# A nanobody against an M67 family metallopeptidase from Algoriphagus: substitutions at the interface

## Starting design

The target is an M67 family metallopeptidase from Algoriphagus, and the sequence shown may be one domain of it. The M67 family includes zinc-dependent enzymes that remove ubiquitin from proteins. The binder is a nanobody of 117 residues. All structures and binding outcomes here are computed; no laboratory affinity measurement supports them.

Target sequence: MLCITSSVFHQLLDEVEMVPEESCGFLFGKTENGDTKICEIMPVSNVSPDNKEVRFLIDGKDFMRAEKLADDNNLNLTGIYHTHLINSAYPSETDRVSAFPNFSYLIIAIPNLKYSDMKFWKLNKSNQFEEEAFRILN

Starting nanobody: QVQLVESGGGLVQAGGSLRLSCAASGITFSSNTLAWYRQDPGKQRALVARITIFGYTKYDDSVKGRFTISRDNAKNTVHLQMNSLKPEDTAVYYCNANDPLDERDYWGQGTQVTVSS

Structure prediction before any mutation:
Amino acid sequence: MLCITSSVFHQLLDEVEMVPEESCGFLFGKTENGDTKICEIMPVSNVSPDNKEVRFLIDGKDFMRAEKLADDNNLNLTGIYHTHLINSAYPSETDRVSAFPNFSYLIIAIPNLKYSDMKFWKLNKSNQFEEEAFRILN
Amino acid sequence: QVQLVESGGGLVQAGGSLRLSCAASGITFSSNTLAWYRQDPGKQRALVARITIFGYTKYDDSVKGRFTISRDNAKNTVHLQMNSLKPEDTAVYYCNANDPLDERDYWGQGTQVTVSS
Repeated sequence: MLCITSSVFHQLLDEVEMVPEESCGFLFGKTENGDTKICEIMPVSNVSPDNKEVRFLIDGKDFMRAEKLADDNNLNLTGIYHTHLINSAYPSETDRVSAFPNFSYLIIAIPNLKYSDMKFWKLNKSNQFEEEAFRILN
Repeated sequence: QVQLVESGGGLVQAGGSLRLSCAASGITFSSNTLAWYRQDPGKQRALVARITIFGYTKYDDSVKGRFTISRDNAKNTVHLQMNSLKPEDTAVYYCNANDPLDERDYWGQGTQVTVSS
């Protein structure tokens, strides 16, 4: 079962609302007995050379920093989040082709720069996104 | 066995500054989210400032630009620099540590801050 802590949920909203470009970052957590708890995030710059209102890209140096932060803090690098400025938390084809297996992908919809919905996605064996059920812990 | 001990509170005139400190034993601050809360009589504790294990901060709007939270993981301490103090900042201030994996909260005993006009 995938869950995020209340502090992560509120921190995500603080980071993404009112930002007029796709924002992104890393998700960190622990997995125990098949249950994954996401408890920390690392916001990073969107370095897409394309229109950042509809695309995101994470610098390879930020991937290396995220891996080091996970190791230093005895956490797993669990996934990546990014925003959609439209009212859809569904992944695009570009999102799919850029995705790594075994990562959870959090898409946060912020129509009019305000949170409306979020969904988790993970690549299946056919390299297609499947939605992951999740809970927000209180 | 976990102890959080606040210091640095006291009486100060409006416009003045205080630096609150919190030292911990029995817990490693480097793996905890750290925060300062305040409590007014008859009210629930309210967040003043928070700093994550990765160093990301959040401030209550009423203190933004005047207060600064910082952590010193090597000394196992967290600090709140309180500048441009106002009478409405008068409260008991509490140090908090939260383990992000088990979500357990640890609290200090509190320190009184009194800002006179």

Numbering runs sequentially along each chain. The nanobody is modelled to sit on the target through its second and third CDR loops. In CDR2, Ile53 rests against the target's Glu40 and Asn73, while Phe54 fills a site formed by Phe28, Glu40, Ile41, Leu69 and Asn73. Tyr56 covers Met42 and Pro43, and Lys58 forms a salt bridge with Asp14. In CDR3, Pro100 lies against Cys39, and the backbone of Leu101 hydrogen-bonds to Lys37. This design is the first template; each mutant is compared with the template current at that point.

## 1. T52I/I53K

Both substitutions are in CDR2. In the template, Thr52 only grazes the target's Gln11 and Glu40, while Ile53 contacts Glu40 and Asn73. The mutant is predicted to bind worse, and the template is retained. Neither new side chain has a reliably modelled position. Replacing nonpolar Ile53 with a charged lysine may cost contact, but the two effects cannot be separated.

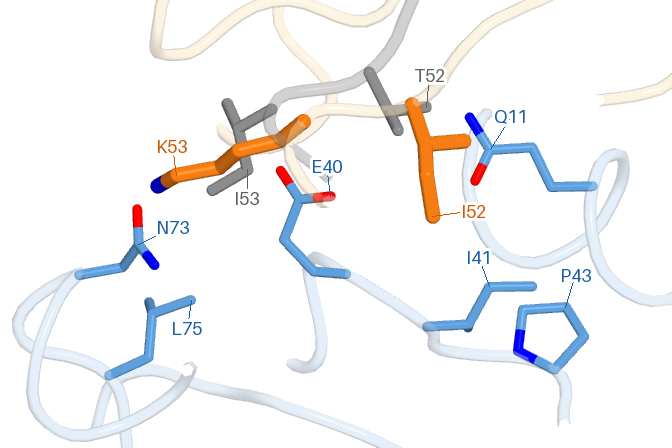
Close-up of T52I/I53K, with old side chains gray, new ones orange and target residues, including Gln11, Glu40 and Asn73, blue. Dashes in these pictures mark polar contacts in a single prediction; the description keeps to bonds found in a majority of the models.

## 2. R50T/Y56F

Arg50 lightly touches the target's Gln11, and Tyr56 covers Met42 and Pro43. Here threonine replaces the first and phenylalanine the second. Predicted affinity is lower, so the template stands. The model places neither new residue dependably. One possible factor is the loss of arginine's length and charge, though the paired change leaves this open.

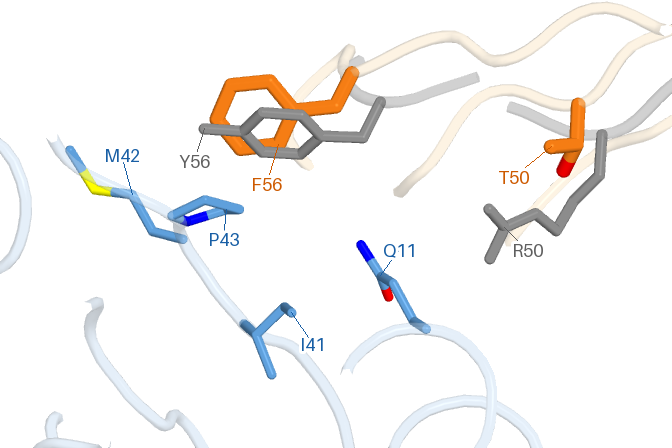
Close-up of R50T/Y56F, with target residues Gln11, Ile41, Met42 and Pro43.

## 3. F54W

Phe54 is the most connected CDR2 residue, touching the target's Phe28, Glu40, Ile41, Leu69 and Asn73. Tryptophan keeps the aromatic character but is larger. Computed binding goes down sharply, and the template is unchanged. The tryptophan has no trustworthy placement, perhaps because the site has too little room for its bulk.

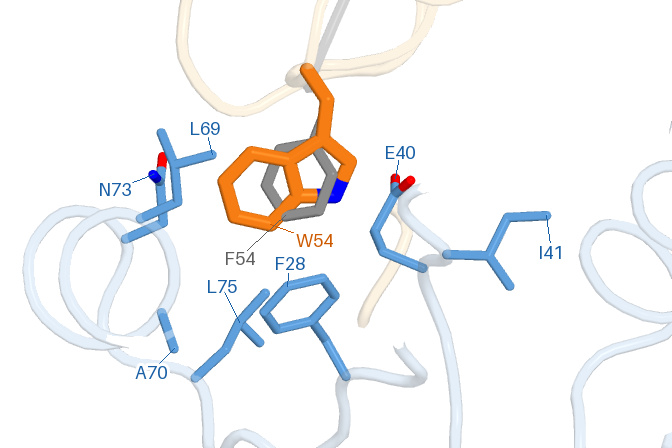
Close-up of F54W, with target residues including Phe28, Glu40, Leu69 and Asn73.

## 4. Y56V

Tyr56 contacts the target's Met42 and Pro43; valine is smaller and has no hydroxyl or ring. Predicted binding is improved, and the Y56V mutant becomes the template. Val56 keeps only the contact with Pro43, and Phe54 loses its contact with Ile41. The contacts alone do not explain the gain, although a compact nonpolar side chain is evidently compatible with the proline surface.

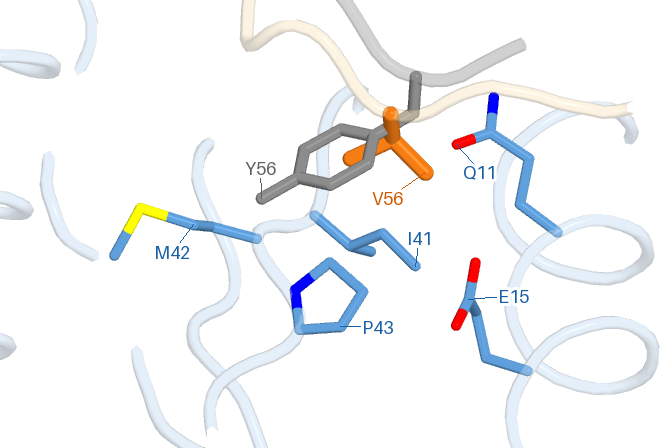
Close-up of Y56V, with target residues including Met42 and Pro43.

## 5. N32K/L101Y

Asn32, in CDR1, has no steady target contact. Leu101, in CDR3, lies against the target's Lys30 and Cys39, and its backbone hydrogen-bonds to Lys37. The double mutant is predicted to strengthen binding by a large margin and becomes the template. Tyr101 keeps the backbone bond, touches Lys30, Lys37 and Cys39, and adds a hydrogen bond to Glu32. Lys32 still makes no steady contact. The new interactions therefore centre on the tyrosine, whose larger, partly polar side chain may suit this mixed surface, but the substitutions are not tested apart.

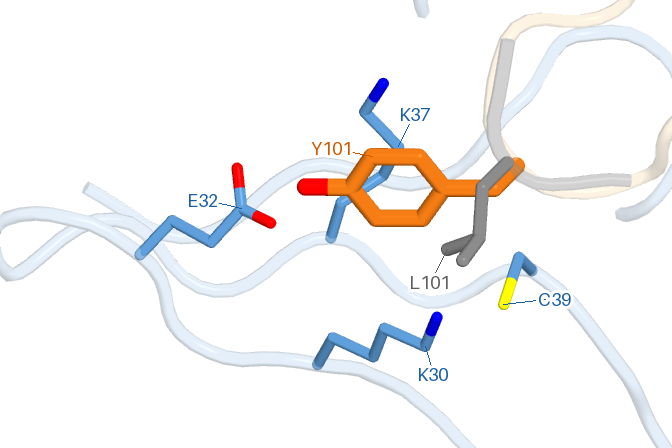
Close-up of L101Y, with target residues Lys30, Glu32, Lys37 and Cys39.

## 6. F54M

Phe54 now contacts the target's Phe28, Glu40 and Leu69. Methionine is also nonpolar but flexible and not aromatic. Predicted binding is essentially unchanged, and the template is kept. Met54 touches the same three residues, which suggests that nonpolar reach can stand in for an aromatic ring here.

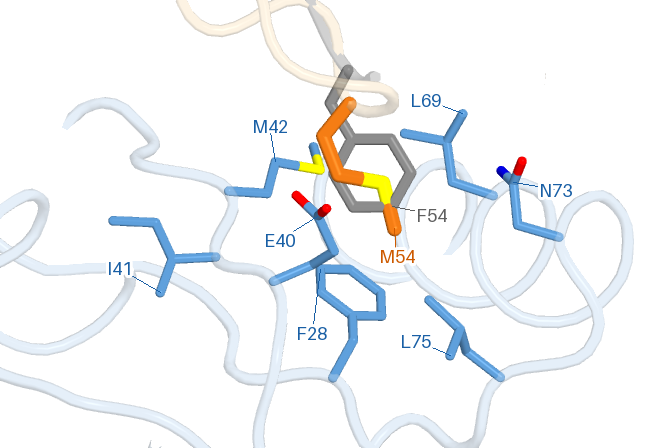
Close-up of F54M, with target residues including Phe28, Glu40 and Leu69.

## 7. F54W/V56D/Y101F

This mutant alters three contact positions. Phe54 touches the target's Phe28, Glu40 and Leu69; Val56 touches Pro43; and Tyr101 contacts Lys30, Lys37 and Cys39 while hydrogen-bonding to Glu32 and, through its backbone, Lys37. The combination is predicted to weaken binding greatly, leaving the template in place. None of the three new residues is placed reliably. Tryptophan's size may contribute, as F54W alone also does badly, but the shares of the other two are unknown.

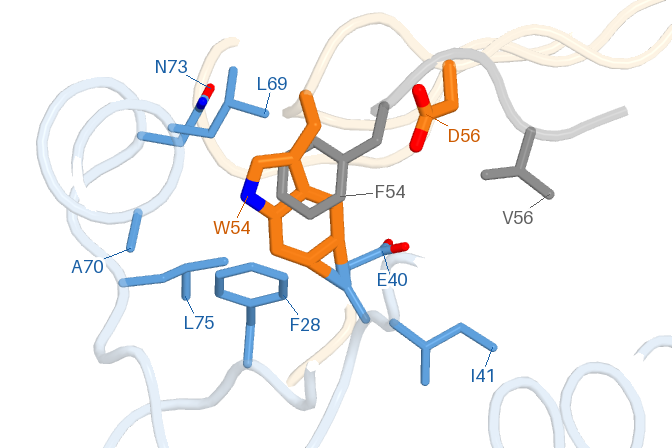
Close-up of F54W/V56D, with target residues including Phe28, Glu40, Leu69 and Asn73.

## 8. G55L/R104T

Gly55 in CDR2 and Arg104 in CDR3 both lack steady contact with the target. Leucine adds nonpolar bulk at the first position, and threonine removes a positive charge at the second. Computed binding stays about level, so the template remains. Neither new side chain gains a steady contact, consistent with both positions lying outside the working interface.

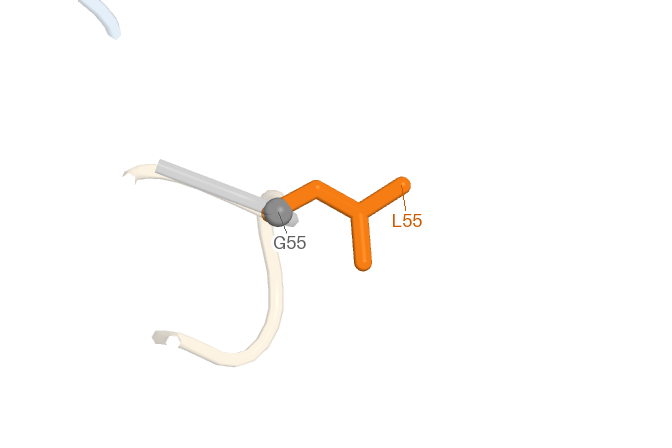
Close-up of G55L, with no target residue close enough to be drawn.

## 9. T52P

Thr52 makes only slight contact with the target's Gln11 and Glu40. Proline replaces it alone. Predicted affinity is much lower, and the template is not replaced. Pro52 has no dependable modelled position. So large a loss at so light a contact may reflect proline's rigid ring disturbing the loop rather than a missing side-chain interaction.

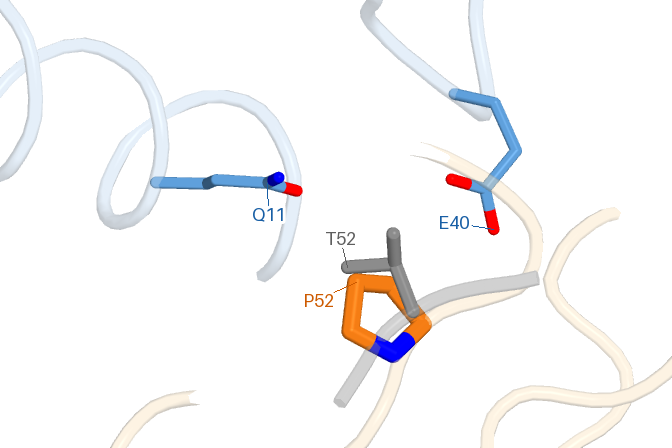
Close-up of T52P, with target residues Gln11 and Glu40.

## 10. Y101D

Tyr101 contacts the target's Lys30, Lys37 and Cys39, hydrogen-bonds to Glu32, and bonds to Lys37 through its backbone. Aspartate is smaller and negatively charged. The mutant is predicted to bind far worse, and the template stays. Asp101 gains a salt bridge with Lys30 and keeps the backbone bond, while Glu103 newly touches Ser6. Side-chain contact with Lys37 and Cys39 is gone, as is the Glu32 bond. The new charge pair probably does not repay those losses.

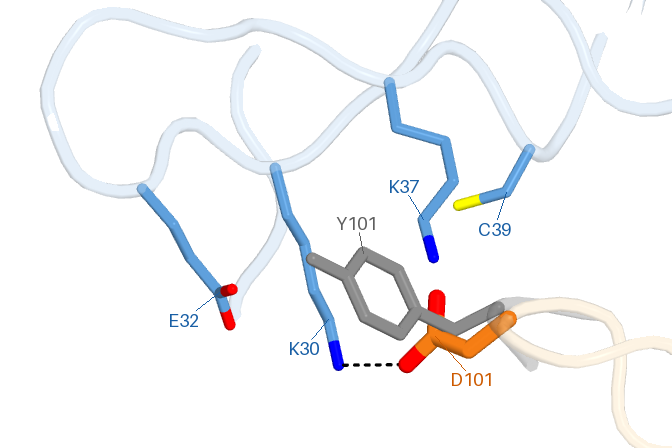
Close-up of Y101D, with target residues Lys30, Glu32, Lys37 and Cys39.

## 11. Y101E

The same tyrosine, with the same contacts to the target's Lys30, Glu32, Lys37 and Cys39, is replaced by glutamate, a longer acid than aspartate. Computed binding goes down, though less severely than with Y101D, and the template is retained. Glu101 also forms a salt bridge with Lys30, keeps the backbone bond to Lys37, and loses the other side-chain contacts. Again, one attractive charge seems a poor substitute for tyrosine's broader contact. The contacts do not explain why glutamate fares better than aspartate.

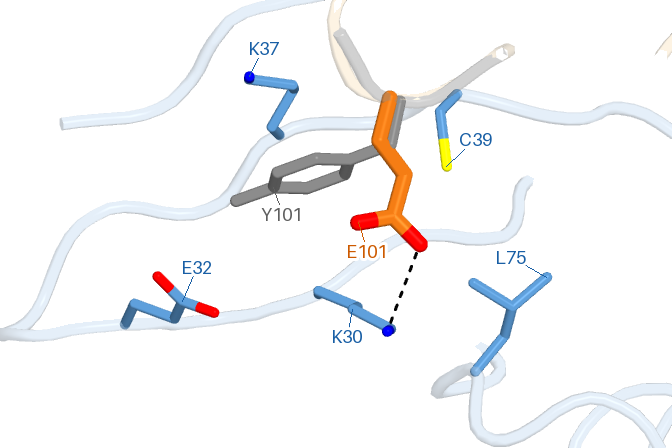
Close-up of Y101E, with target residues including Lys30, Glu32, Lys37 and Cys39.

## 12. F54I

Phe54 again touches the target's Phe28, Glu40 and Leu69. Isoleucine is nonpolar but shorter. Predicted binding is greatly reduced, and the template is kept. Ile54 reaches Phe28 and Met42 but not Glu40 or Leu69. Elsewhere, Arg50 loses a salt bridge with Asp14, and Lys58 loses some of its contact there. Since methionine is tolerated, reduced reach is a likelier cause than lost aromaticity.

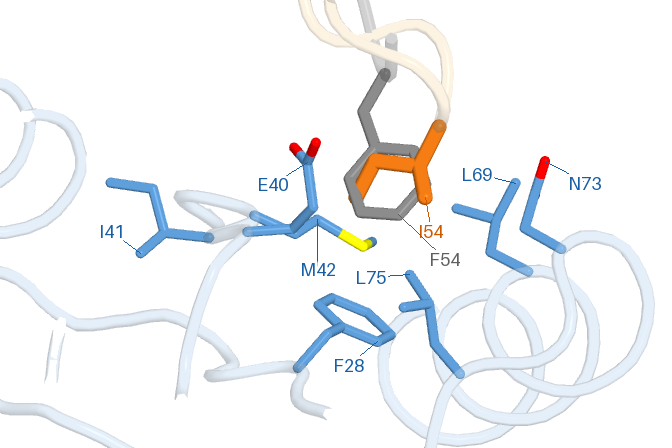
Close-up of F54I, with target residues including Phe28, Glu40, Met42 and Leu69.

## 13. T33I/V56A/E103M

Thr33 grazes the target's Glu40, and Val56 touches Pro43. Glu103 lies against Thr5, and its side chain hydrogen-bonds to the backbone of Ser6 and Ser7. The triple mutant is predicted to bind far worse, so the template continues. All three new residues lack a reliable placement. Methionine cannot replace glutamate's charged, hydrogen-bonding group, which may matter here, but the combination assigns no blame.

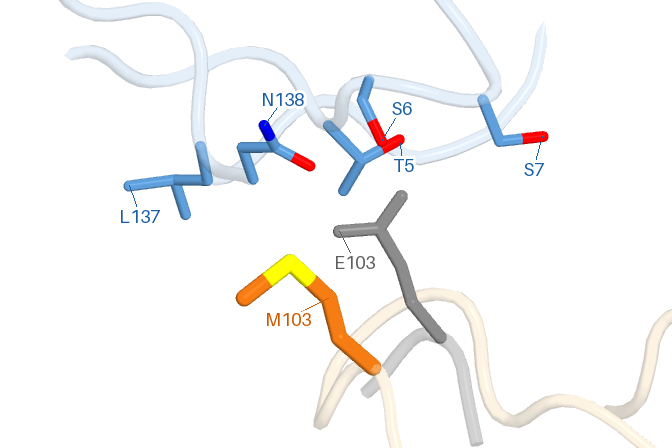
Close-up of E103M, with target residues including Thr5, Ser6 and Ser7.

## 14. V56T/N98H/Y101F

Val56 contacts the target's Pro43, Asn98 has no steady contact, and Tyr101 touches Lys30, Lys37 and Cys39 while bonding to Glu32 and Lys37. Predicted affinity is far lower, and the template remains. Thr56 makes only light contact with Glu15 and Pro43. His98 gains Ser7, and Glu103 gains Ser6. Phe101 retains the surrounding contacts and the backbone bond but loses the hydrogen bond to Glu32, as expected without a hydroxyl. That loss may contribute, though it is not isolated.

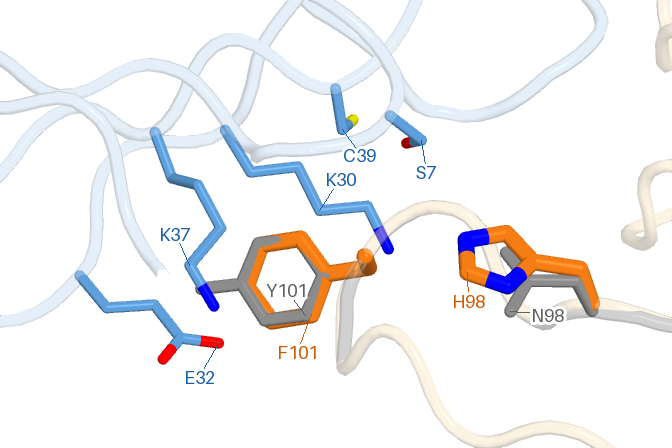
Close-up of N98H/Y101F, with target residues Ser7, Lys30, Glu32, Lys37 and Cys39.

## 15. P100N

Pro100 in CDR3 now lies against the target's Glu40. Asparagine offers a polar side chain instead of a nonpolar ring. The mutant is predicted to bind better and becomes the template. Asn100 contacts Ser7, Cys39 and Glu40. Its side chain hydrogen-bonds to Glu40 and to the backbone of Cys39, while its own backbone bonds to Thr5. Asn98 and Glu103 each gain a hydrogen bond to Ser7, and Glu103 exchanges contact with Thr5 for Ser6. Asparagine's polarity probably suits this hydrogen-bonding surface.

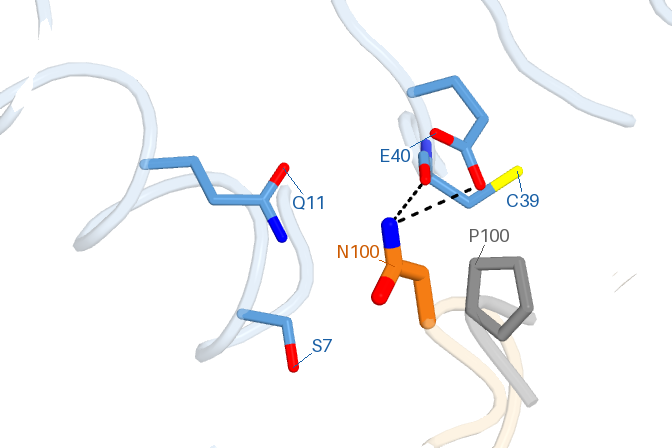
Close-up of P100N, with target residues Ser7, Gln11, Cys39 and Glu40.

## 16. T33V/T57N/N100Y

Thr33 and Thr57 lightly touch the target's Gln11 and Glu15, respectively. Asn100 holds the contacts with Thr5, Ser7, Cys39 and Glu40 described above. The triple mutant is predicted to weaken binding, and the template is unchanged. Val33 and Asn57 have no steady contact. Tyr100 keeps the backbone bond to Thr5 and touches Ser7 and Gln11, but loses Cys39 and Glu40; Glu103 shifts from Ser7 towards Thr5. Losing asparagine's compact polar group is a plausible factor, not an isolated one.

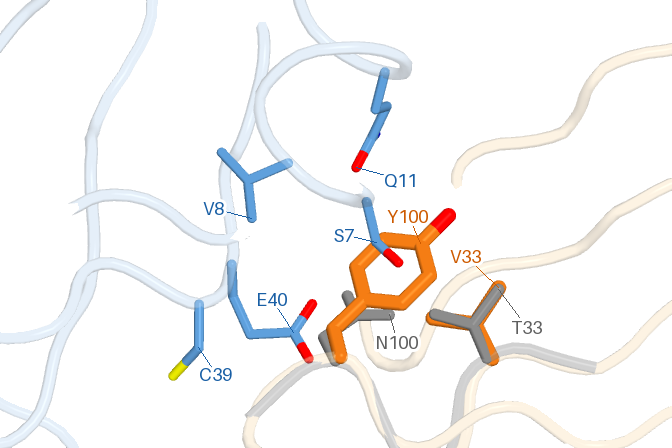
Close-up of T33V/N100Y, with target residues including Ser7, Gln11, Cys39 and Glu40.

## 17. R50Y/R104T/D105S

Arg50 forms a salt bridge with the target's Asp14. Arg104 and Asp105 make no steady contact. Predicted binding is improved, and this mutant becomes the template. Tyr50 touches Gln11 and Asp14 and hydrogen-bonds to Asp14. Phe54 gains Asn73, whereas Glu103 loses Ser6. Thr104 and Ser105 remain without steady contact. Tyrosine may combine a polar link with wider contact, but no mutant separates its effect from the other two.

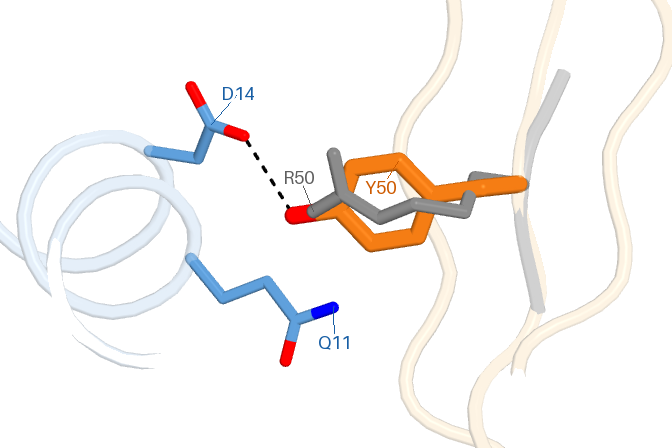
Close-up of R50Y, with target residues Gln11 and Asp14.

## Final design

The last template is the overall best, and its predicted affinity is far higher than that of the starting design. It carries N32K, R50Y, Y56V, P100N, L101Y, R104T and D105S.

Final nanobody: QVQLVESGGGLVQAGGSLRLSCAASGITFSSKTLAWYRQDPGKQRALVAYITIFGVTKYDDSVKGRFTISRDNAKNTVHLQMNSLKPEDTAVYYCNANDNYDETSYWGQGTQVTVSS

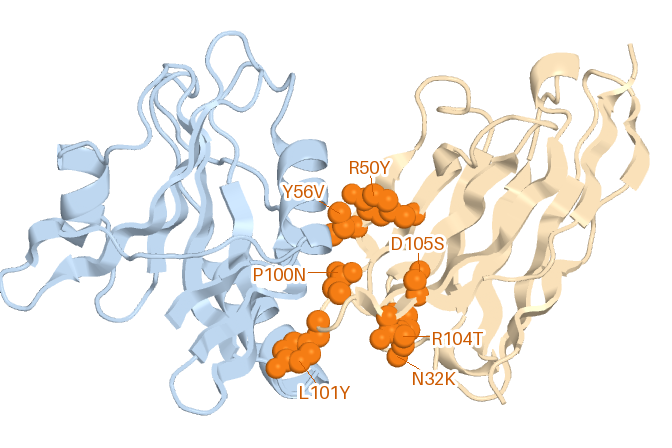
The whole final complex, with the target pale blue, the binder pale orange and side chains that differ from the start shown as orange spheres.

## What this target wants from a binder

The predictions favor a nonpolar side chain of the right reach at position 54, beside the target's Phe28, Glu40 and Leu69. Phenylalanine and methionine perform alike, while tryptophan and isoleucine each fare far worse alone. At 56, small, nonpolar valine is favored over tyrosine beside Pro43; the other replacements there are tested only in combinations.

Position 101 favors tyrosine, which meets Lys30, Lys37 and Cys39 and bonds to Glu32. Aspartate and glutamate are both poorer, despite pairing with Lys30. Phenylalanine appears only in losing combinations, so the value of the hydroxyl remains an inference. At 100, asparagine is favored over proline, with its polar group facing Glu40 and the backbone of Cys39.

Near Asp14, Lys58 supplies a salt bridge throughout the best designs, and Tyr50 looks promising, although it arrives with two other substitutions. Glu103 appears useful beside Ser6 and Ser7, but its replacement is never tested alone. Proline at 52 is best avoided, even though threonine there makes little contact. Overall, the predictions favor fitted nonpolar contact in CDR2 and polar, hydrogen-bonding side chains in CDR3, rather than added bulk or a lone charge.